# Fitting an antibody to a barstar-domain protein

How do you grip a surface that is part acidic helix, part loop and part beta strand? Carboxylates, nonpolar side chains and backbone groups lie close together here, and each needs a different partner in exchange for the water it gives up. That was the problem posed by our target, a barstar (barnase inhibitor) domain-containing protein from Actinomycetes.

Here is the target: MTTTYTVDGRRVVDRDSFYAELGRAVNGPGGYFGGNLDALVDCLRGGFGTPEDEPFDFRITHADDVRTALGPKLYAEVVDVFATSGVPLQTA

And here is the starting antibody Fv: VH: EVQLVESGGGLVKPGGSLRLSCAASGFEIEYIAMHWVRQTPEKRLEWVATIRVVRSRTYFPDSVKGRFTISRDNAKNSLYLQMNSLRAEDTAVYYCARLIPAVDDIVGNAMDVWGQGTTVTVSS VL: DIVMTQTPLSLSVTPGQPASISCKSSQRLVNSNGYTFFNWYLQKPGQSPQLLIYYVSNRFSGVPDRFSGSGSGTDFTLKISRVEAEDVGVYYCMQVLNQRITFGGGTKVEIK

The two are predicted to dock like this:
Amino acid sequence: MTTTYTVDGRRVVDRDSFYAELGRAVNGPGGYFGGNLDALVDCLRGGFGTPEDEPFDFRITHADDVRTALGPKLYAEVVDVFATSGVPLQTA
Amino acid sequence: EVQLVESGGGLVKPGGSLRLSCAASGFEIEYIAMHWVRQTPEKRLEWVATIRVVRSRTYFPDSVKGRFTISRDNAKNSLYLQMNSLRAEDTAVYYCARLIPAVDDIVGNAMDVWGQGTTVTVSS
Amino acid sequence: DIVMTQTPLSLSVTPGQPASISCKSSQRLVNSNGYTFFNWYLQKPGQSPQLLIYYVSNRFSGVPDRFSGSGSGTDFTLKISRVEAEDVGVYYCMQVLNQRITFGGGTKVEIK
């Protein structure tokens, strides 16, 4: 059984709201799941709300909105963090 | 159209140096991880370098670490492989390849676009 | 480094018949998050390699459904349900673990 955390791209208008949406997806409203790329790497290693002994992955809906909100560089860096962390990321 | 075109291969003596280039078109090289993979005369595929997006981090197998460097020039949309202290074992066709971008399915750590390759021959 | 061993080294297939290629790794390919990044490539004569299967079983865009991938742990398989003339070439498995990449030795597929 795999837990999939969904980032709703319609909620993302800038960097801060992106991390807020990540936190909501994993830990509920007001939750935390990183505030910058280094913190996101740490969160993806585990111990910040994701399952300890079961796989998890992420899905971004309306990914074009997220790319627009973050700009192409930060968006590419986020994708790169998931790839190097070995955590699948699906975009739609 | 997404394309990768390698150049700079040739004949070089052991201990020599060579710089390979890979011109990218149809996507921006700055925003995606890039790789160099070589194919030996025995048709084996060997990964030789990766450059990531975040902080342009680089990775190498032990066989070339310390001798090869990978870099990119975002303004020219080009990837480079600097090869120093070349050995006969480095003789191969060198391909550049890009990491598969995020798509409708699961993001993999796969290489979806490869160039046509450039031949490096290290021989006395 | 992780060694990827492909069998058979070559096979000759009558058109329309199935083919199966095995790739075995020297260690489990499961990362710390429980995922396996394992791919198959085809290199047709005179061409550069092309992606067939990624993430063990996902067909890349444009790859016919006669190609299927499966496996876990150390044992992975590529199957071609009905081999066609355009399937001739060398098939390579590939793994990614901890930012290190290794390929299998290749399996040559020919038509009888």

However plausible they look, all the structures and binding effects here were computed, not measured. I'll mark the antibody's heavy and light chains H: and L:, numbering each sequentially, and leave target residues without a prefix. A script chose the mutations and built each variant on the best design so far, the incumbent.

## 1. H:Asp105Ile/H:Ile106Leu/L:Tyr35Asn

With these mutations applied, predicted binding was enhanced, and the variant became the incumbent. In CDR-L1, L:Tyr35 had rested against Pro55, Phe56 and Pro88 and hydrogen-bonded to the Phe56 backbone. The smaller asparagine kept Pro88 and bonded to the Gly86 backbone instead, while L:Tyr55 also settled against Pro88.

In CDR-H3, H:Leu106 packed along Pro88, Leu89 and Gln90, which isoleucine had only grazed, although H:Val107 stopped packing against Leu89. H:Ile105 stayed peripheral, like the aspartate before it. Leucine's shape may suit that strand better, but the mutations arrived together, so we can't apportion credit.

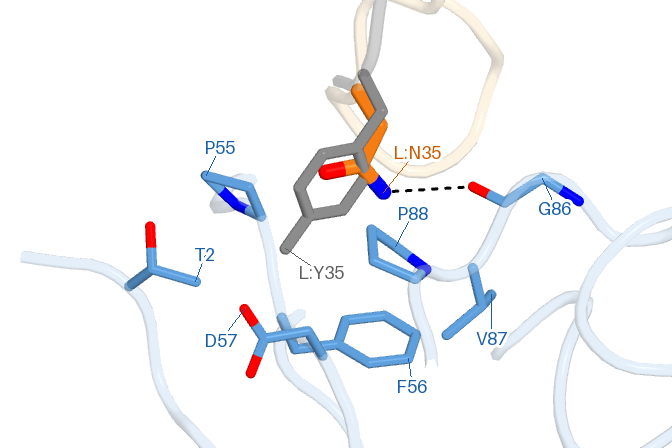
L:Tyr35Asn, with the old side chain gray, the new one orange, and target residues including Phe56, Gly86 and Pro88 blue. Here and below, any dashes link polar atoms that lie close in one sampled model; the text goes by what most predictions agree on, which may be fewer bonds.

## 2. H:Ala102Pro/L:Gln99Asn

The antibody bearing this pair was predicted to stick better than the incumbent, and replaced it. H:Ala102 had offered only backbone hydrogen bonding to Thr91. Proline kept that, added a main-chain bond to the same residue, and laid its ring against Val79, Leu89 and Thr91. In CDR-L3, L:Asn99 still touched Thr84 but lacked glutamine's bond to its backbone in this model.

Elsewhere, H:Leu106 reached Asp57, L:Asn33 met Phe56, and L:Asn35 bonded to the Phe56 backbone. Proline plausibly supplied both nonpolar surface and a stiffer loop, though this variant didn't isolate it.

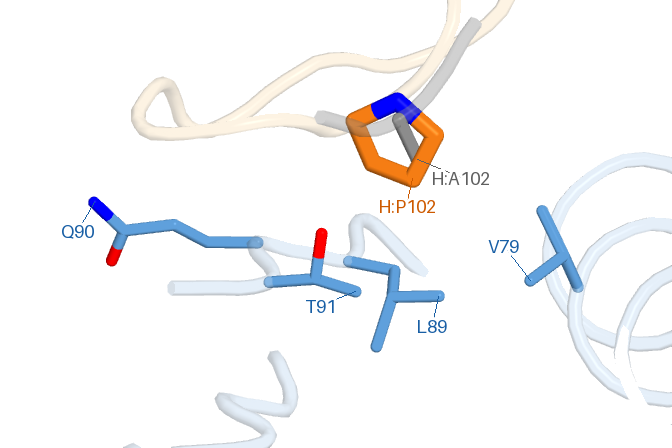
H:Ala102Pro beside target Val79, Leu89 and Thr91.

## 3. H:Tyr31Gly/L:Asn33Phe/L:Gly34Pro

When these were applied, computed binding went down sharply, and the incumbent stayed. H:Tyr31, in CDR-H1, had covered Pro72, Lys73 and Ala76 on the helix; glycine merely brushed Ala76. L:Asn33 had touched Phe56 and Val87 and bonded to the Ser85 backbone, but phenylalanine found no lasting contact. Nor did L:Pro34, where glycine had skimmed Pro55.

L:Asn31 and L:Asn35 also lost hydrogen bonding, and H:Glu30 its salt bridge to Lys73. With both loops disturbed, either could explain the drop.

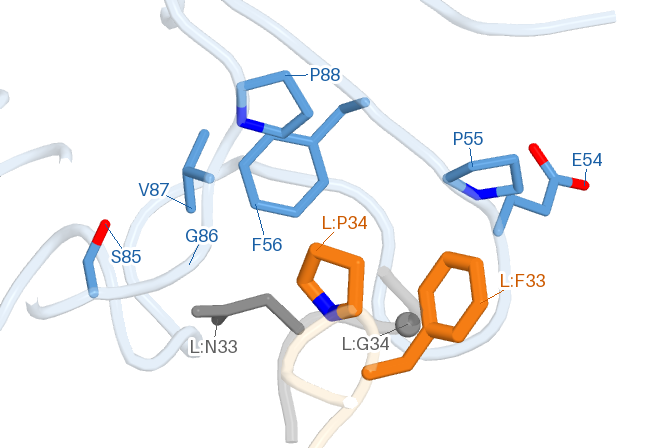
L:Asn33Phe/L:Gly34Pro near target Pro55, Phe56, Ser85 and Val87.

## 4. H:Pro102Leu/H:Asp104Ala/L:Asn33Leu

As for this combination, modelled binding suffered badly, and it was dropped. H:Leu102 kept proline's packing partners but lost the hydrogen bonds to Thr91. H:Asp104 had bonded through its backbone to Gln90 and Thr91, whereas alanine came away from the target. L:Leu33 touched Arg45 and Phe56 but gave up Val87 and the Ser85 bond. My reading is that nonpolar contact couldn't repay the lost hydrogen bonds.

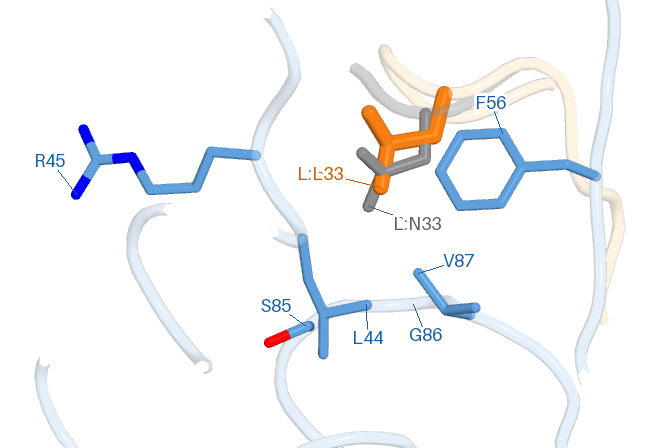
L:Asn33Leu with target Arg45, Phe56 and Ser85.

## 5. H:Pro102Asp/L:Asn35Tyr

With this pair in place, the antibody was expected to bind far worse, so the incumbent stood. The restored tyrosine regained its packing against Pro55 and Phe56 and even bonded to Asp57, though it lacked asparagine's Gly86 bond. But H:Asp102 held none of proline's contacts, and H:Asp104 let go of Gln90 and Thr91, while H:Val103 moved against Val79 and Thr91. Burying a carboxylate beside Val79 and Leu89 would be costly, which may explain the rearrangement.

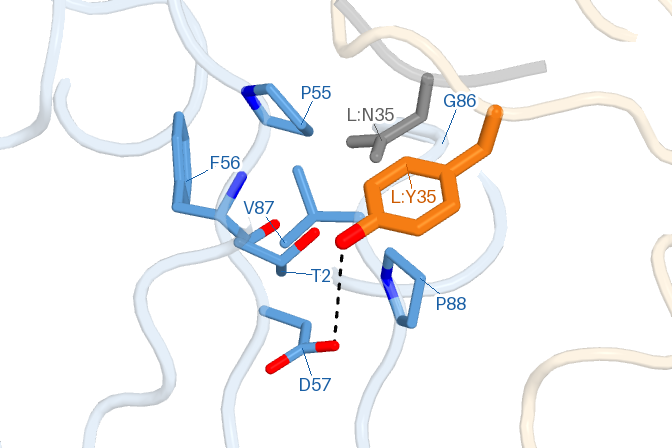
L:Asn35Tyr with target Pro55, Phe56, Asp57 and Pro88.

## 6. H:Val54Thr/H:Asp104Asn/H:Ile105Leu

After these mutations, the antibody was predicted to bind more loosely, and none was kept. In CDR-H2, H:Val54 had packed against Glu77 and Asp80. Threonine traded that packing for hydrogen bonds, while neighbouring H:Val53 lost its backbone bond to Asp80. H:Asn104 preserved aspartate's backbone bonds, and H:Leu105 remained marginal. Remember that a hydroxyl must shed water to bond at an interface, so a new hydrogen bond need not be a net gain.

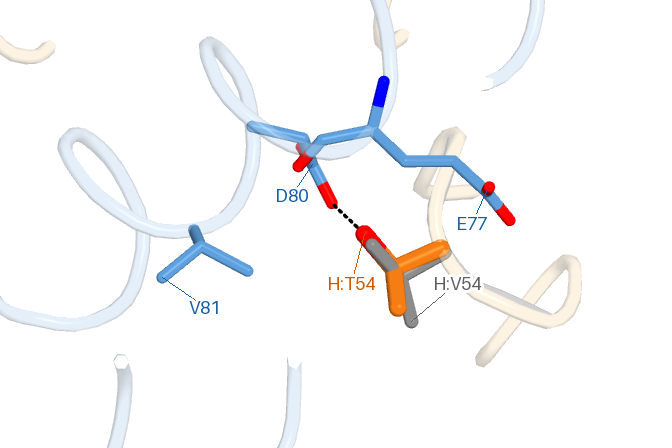
H:Val54Thr beside target Glu77, Asp80 and Val81.

## 7. H:Val54Thr/H:Asp104Phe/H:Ile105Asp

With this set applied, predicted binding was greatly reduced, and the incumbent remained. Threonine again bonded to Asp80, and again valine's packing and the H:Val53 bond disappeared. This time H:Phe104 also lost the bonds to Gln90 and Thr91, H:Asp105 only grazed Leu89, H:Leu106 slipped off Leu89, and L:Phe37 left Val87. The added damage along the strand may account for the larger fall.

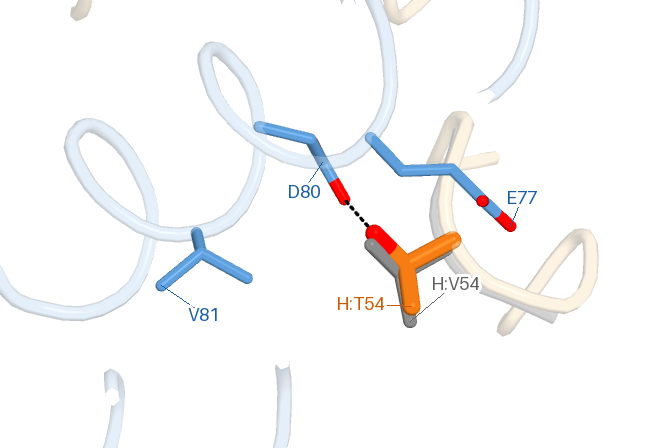
H:Val54Thr with the target helix at Glu77, Asp80 and Val81.

## 8. H:Pro102Tyr

The antibody bearing H:Pro102Tyr alone stuck far worse than the incumbent in the prediction, and was set aside. Tyrosine still reached Val79 and Leu89 but lost hold of Thr91. Further along, H:Leu106 and H:Val107 lost their packing and backbone bond, respectively, with Leu89, and H:Asn109 its bond to Ala83. Exchanging a compact ring for a bulky one apparently unsettled much of the loop.

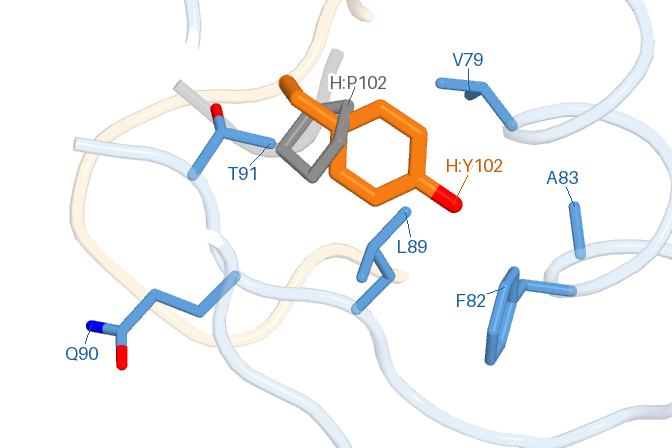
H:Pro102Tyr among target Val79, Ala83, Leu89 and Thr91.

## 9. H:Pro102Gly

When H:Pro102Gly was applied, computed binding fell steeply, so proline stayed. Glycine retained a backbone bond to Thr91, but the main-chain pairing and the ring's packing vanished, and H:Leu106 left Asp57. So excess bulk wasn't the only hazard here. Glycine probably left the nonpolar patch uncovered and the loop too flexible.

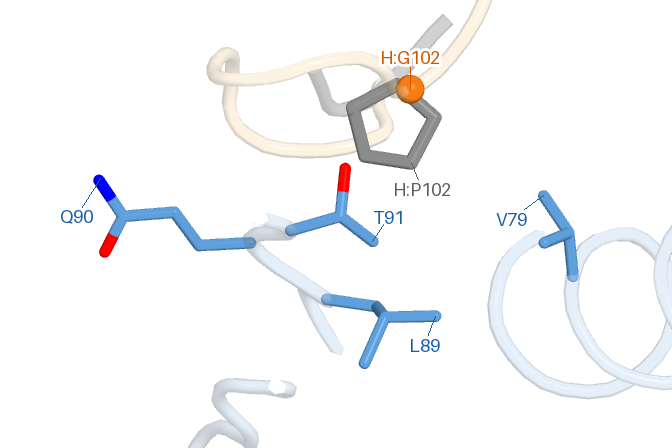
H:Pro102Gly beside target Val79, Leu89 and Thr91.

## 10. H:Pro102Gly/H:Asp104Asn

For this pair, modelled binding suffered heavily, and neither mutation was retained. Glycine again lacked proline's packing, and H:Asn104 now scarcely reached Thr91. H:Leu106 and H:Val107 lost contacts with Leu89, and H:Asn109 its bond to Ala83. Asparagine had kept its backbone bonds in variant 6, with proline present, which suggests that proline helped position its neighbours.

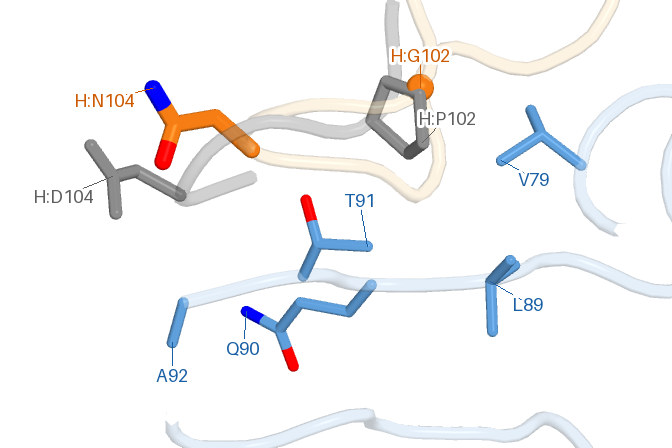
H:Pro102Gly/H:Asp104Asn with target Val79, Leu89, Gln90 and Thr91.

## 11. H:Ile105Asp

With H:Ile105Asp in place, the antibody was expected to bind worse, so isoleucine stayed. Both residues only skimmed the strand around Leu89 and Gln90, so their own contacts don't explain the result. However, H:Leu106 lost its packing against Leu89, and H:Glu30 its salt bridge to Lys73. The cost may have been indirect, or may reflect added negative charge near an acidic target.

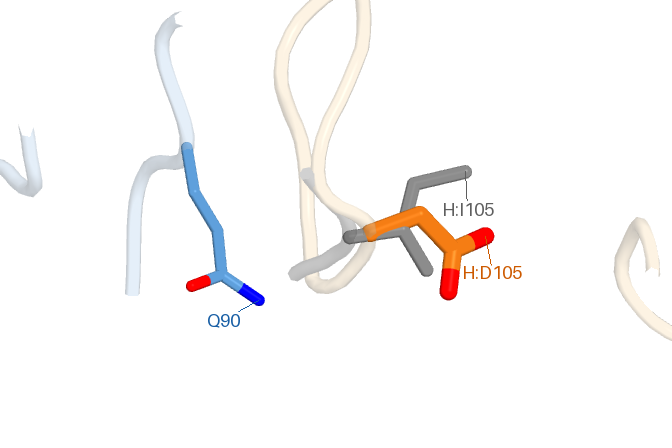
H:Ile105Asp near target Gln90.

## 12. H:Asn109Gln

After H:Asn109Gln, the antibody was predicted to bind tighter, and this became the incumbent. The CDR-H3 asparagine had hydrogen-bonded to the backbone of Ala83, near the end of the helix. Glutamine kept that bond and also packed against Ala83. Its extra methylene seems to have added contact without sacrificing the amide's partner.

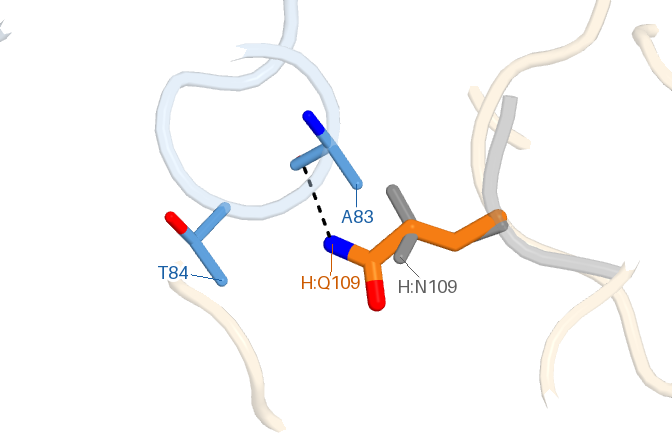
H:Asn109Gln beside target Ala83 and Thr84.

## 13. H:Pro102Gly

With H:Pro102Gly applied to the new incumbent, predicted binding was much reduced, and the variant was discarded. Proline's packing and hydrogen bonds gave way to a faint touch on Thr91. H:Asp104 lost its bond to Gln90, and H:Leu106 came off Asp57 and Leu89. Evidently H:Gln109 couldn't compensate for the missing ring.

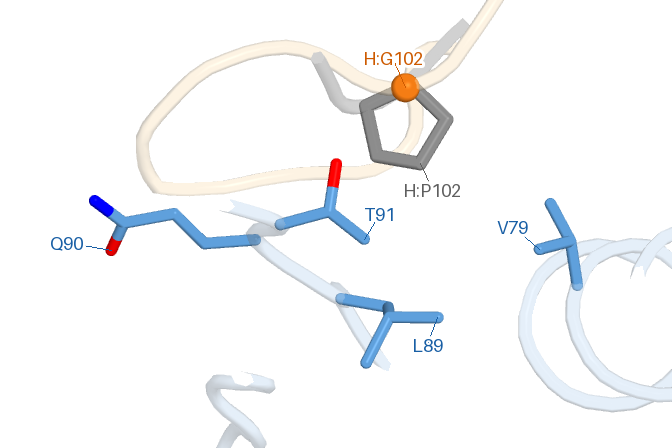
H:Pro102Gly with target Val79, Leu89, Gln90 and Thr91.

## 14. H:Tyr31Asp/H:Leu99Tyr/L:Asn33Ser

The antibody bearing these mutations was computed to stick far worse than the incumbent, which stayed. Beforehand, H:Tyr31 had covered the helix, H:Leu99 in CDR-H3 had grazed Ala83, and L:Asn33 had engaged Phe56, Ser85 and Val87. Afterwards, the antibody couldn't be placed reliably on the target, so I have no new contacts with which to explain the loss.

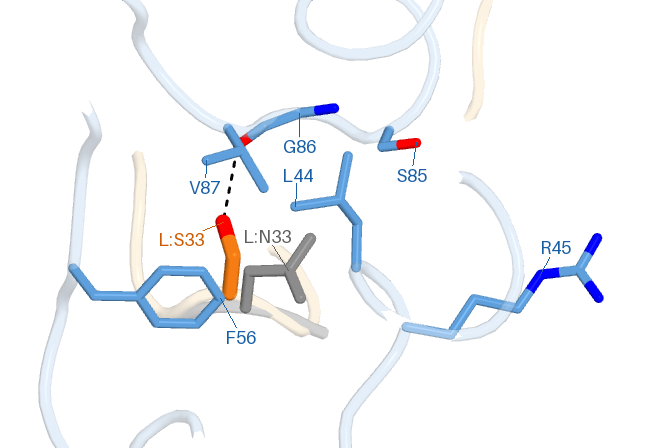
L:Asn33Ser, with target Phe56, Ser85 and Val87 drawn.

## 15. H:Asp104Glu/L:Phe37Tyr

When this pair was applied, predicted binding went far down, and both were dropped. H:Glu104 kept the main-chain bond to Thr91 but lost Gln90. In CDR-L1, L:Phe37 had lain across Gly86, Val87 and Pro88; tyrosine bonded to the Gly86 backbone but packed against that residue alone. H:Pro102 and H:Leu106 both left Leu89, and L:Asn35 lost its Phe56 bond. Even conservative changes, it seems, could disturb this close fit.

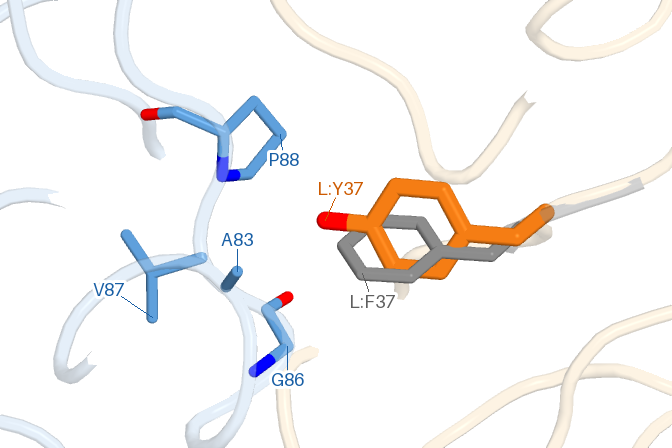
L:Phe37Tyr beside target Gly86, Val87 and Pro88.

## 16. H:Val54Arg

In the case of H:Val54Arg, modelled binding suffered, and valine stayed. Arginine kept the backbone bond to Asp80, reached Leu37 and Val81, and formed a salt bridge with Asp38. But valine's packing against Glu77 and Asp80 was gone, as was that of H:Pro102 against Thr91. Asp38 already had a partner in H:Arg55, so another perhaps added too little to cover the losses.

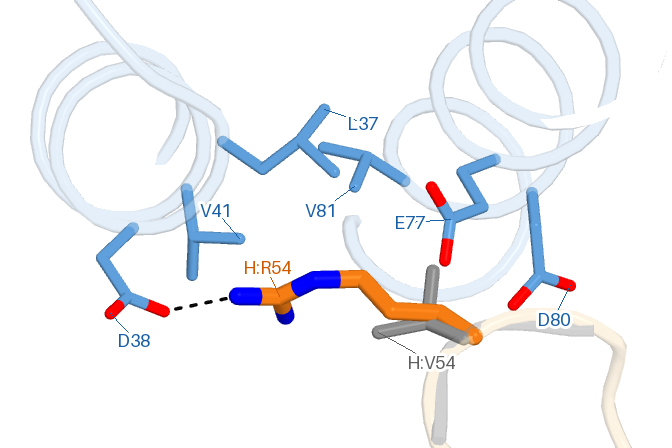
H:Val54Arg among target Leu37, Asp38, Glu77 and Asp80.

## What this target wanted

The best design was variant 12, carrying H:Ala102Pro/H:Asp105Ile/H:Ile106Leu/H:Asn109Gln and L:Tyr35Asn/L:Gln99Asn. It was predicted to bind far better than the start, with a confidently modelled interface.

Here is its sequence: VH: EVQLVESGGGLVKPGGSLRLSCAASGFEIEYIAMHWVRQTPEKRLEWVATIRVVRSRTYFPDSVKGRFTISRDNAKNSLYLQMNSLRAEDTAVYYCARLIPPVDILVGQAMDVWGQGTTVTVSS VL: DIVMTQTPLSLSVTPGQPASISCKSSQRLVNSNGNTFFNWYLQKPGQSPQLLIYYVSNRFSGVPDRFSGSGSGTDFTLKISRVEAEDVGVYYCMQVLNNRITFGGGTKVEIK

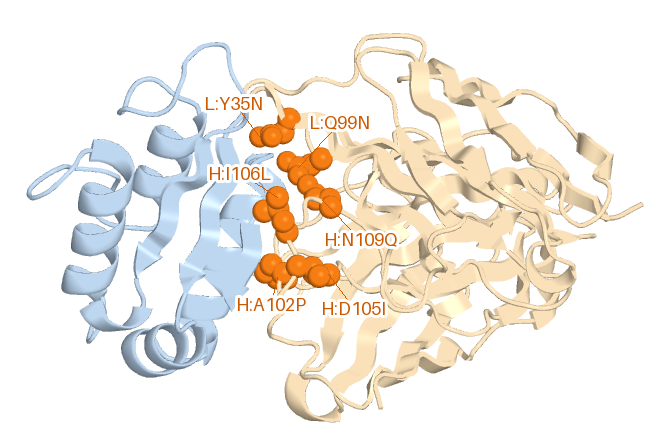
The final complex, with the target pale blue, the antibody pale orange, and side chains that differ from the start as orange spheres.

So what should you take home? Along the target strand, the predictions favored a CDR-H3 that presented its backbone for hydrogen bonding, through H:Pro102, H:Asp104 and H:Val107. Proline against Val79, Leu89 and Thr91 was the clearest preference. H:Leu106 supplied aliphatic packing, H:Ile105 outperformed aspartate, and the longer amide of H:Gln109 suited Ala83.

On the helix, the favored design used aromatic H:Tyr31 and small, nonpolar H:Val53 and H:Val54, while H:Arg52 and H:Arg55 paired with Asp80 and Asp38. From Thr84 to Pro88, it offered short amides to the target backbone: L:Asn31, L:Asn33, L:Asn35 and L:Asn99, which did bond to Thr84 in the final model. L:Phe37 and L:Tyr55 added aromatic packing.

The predictions disfavored glycine or tyrosine in place of H:Pro102, and trading the packing of H:Val54 for polar contacts. Variants replacing H:Tyr31, H:Asp104, L:Asn33 or L:Phe37 also fared worse, though always alongside other mutations. Above all, the predictions favored adding close packing while keeping the backbone hydrogen bonds along the target strand intact.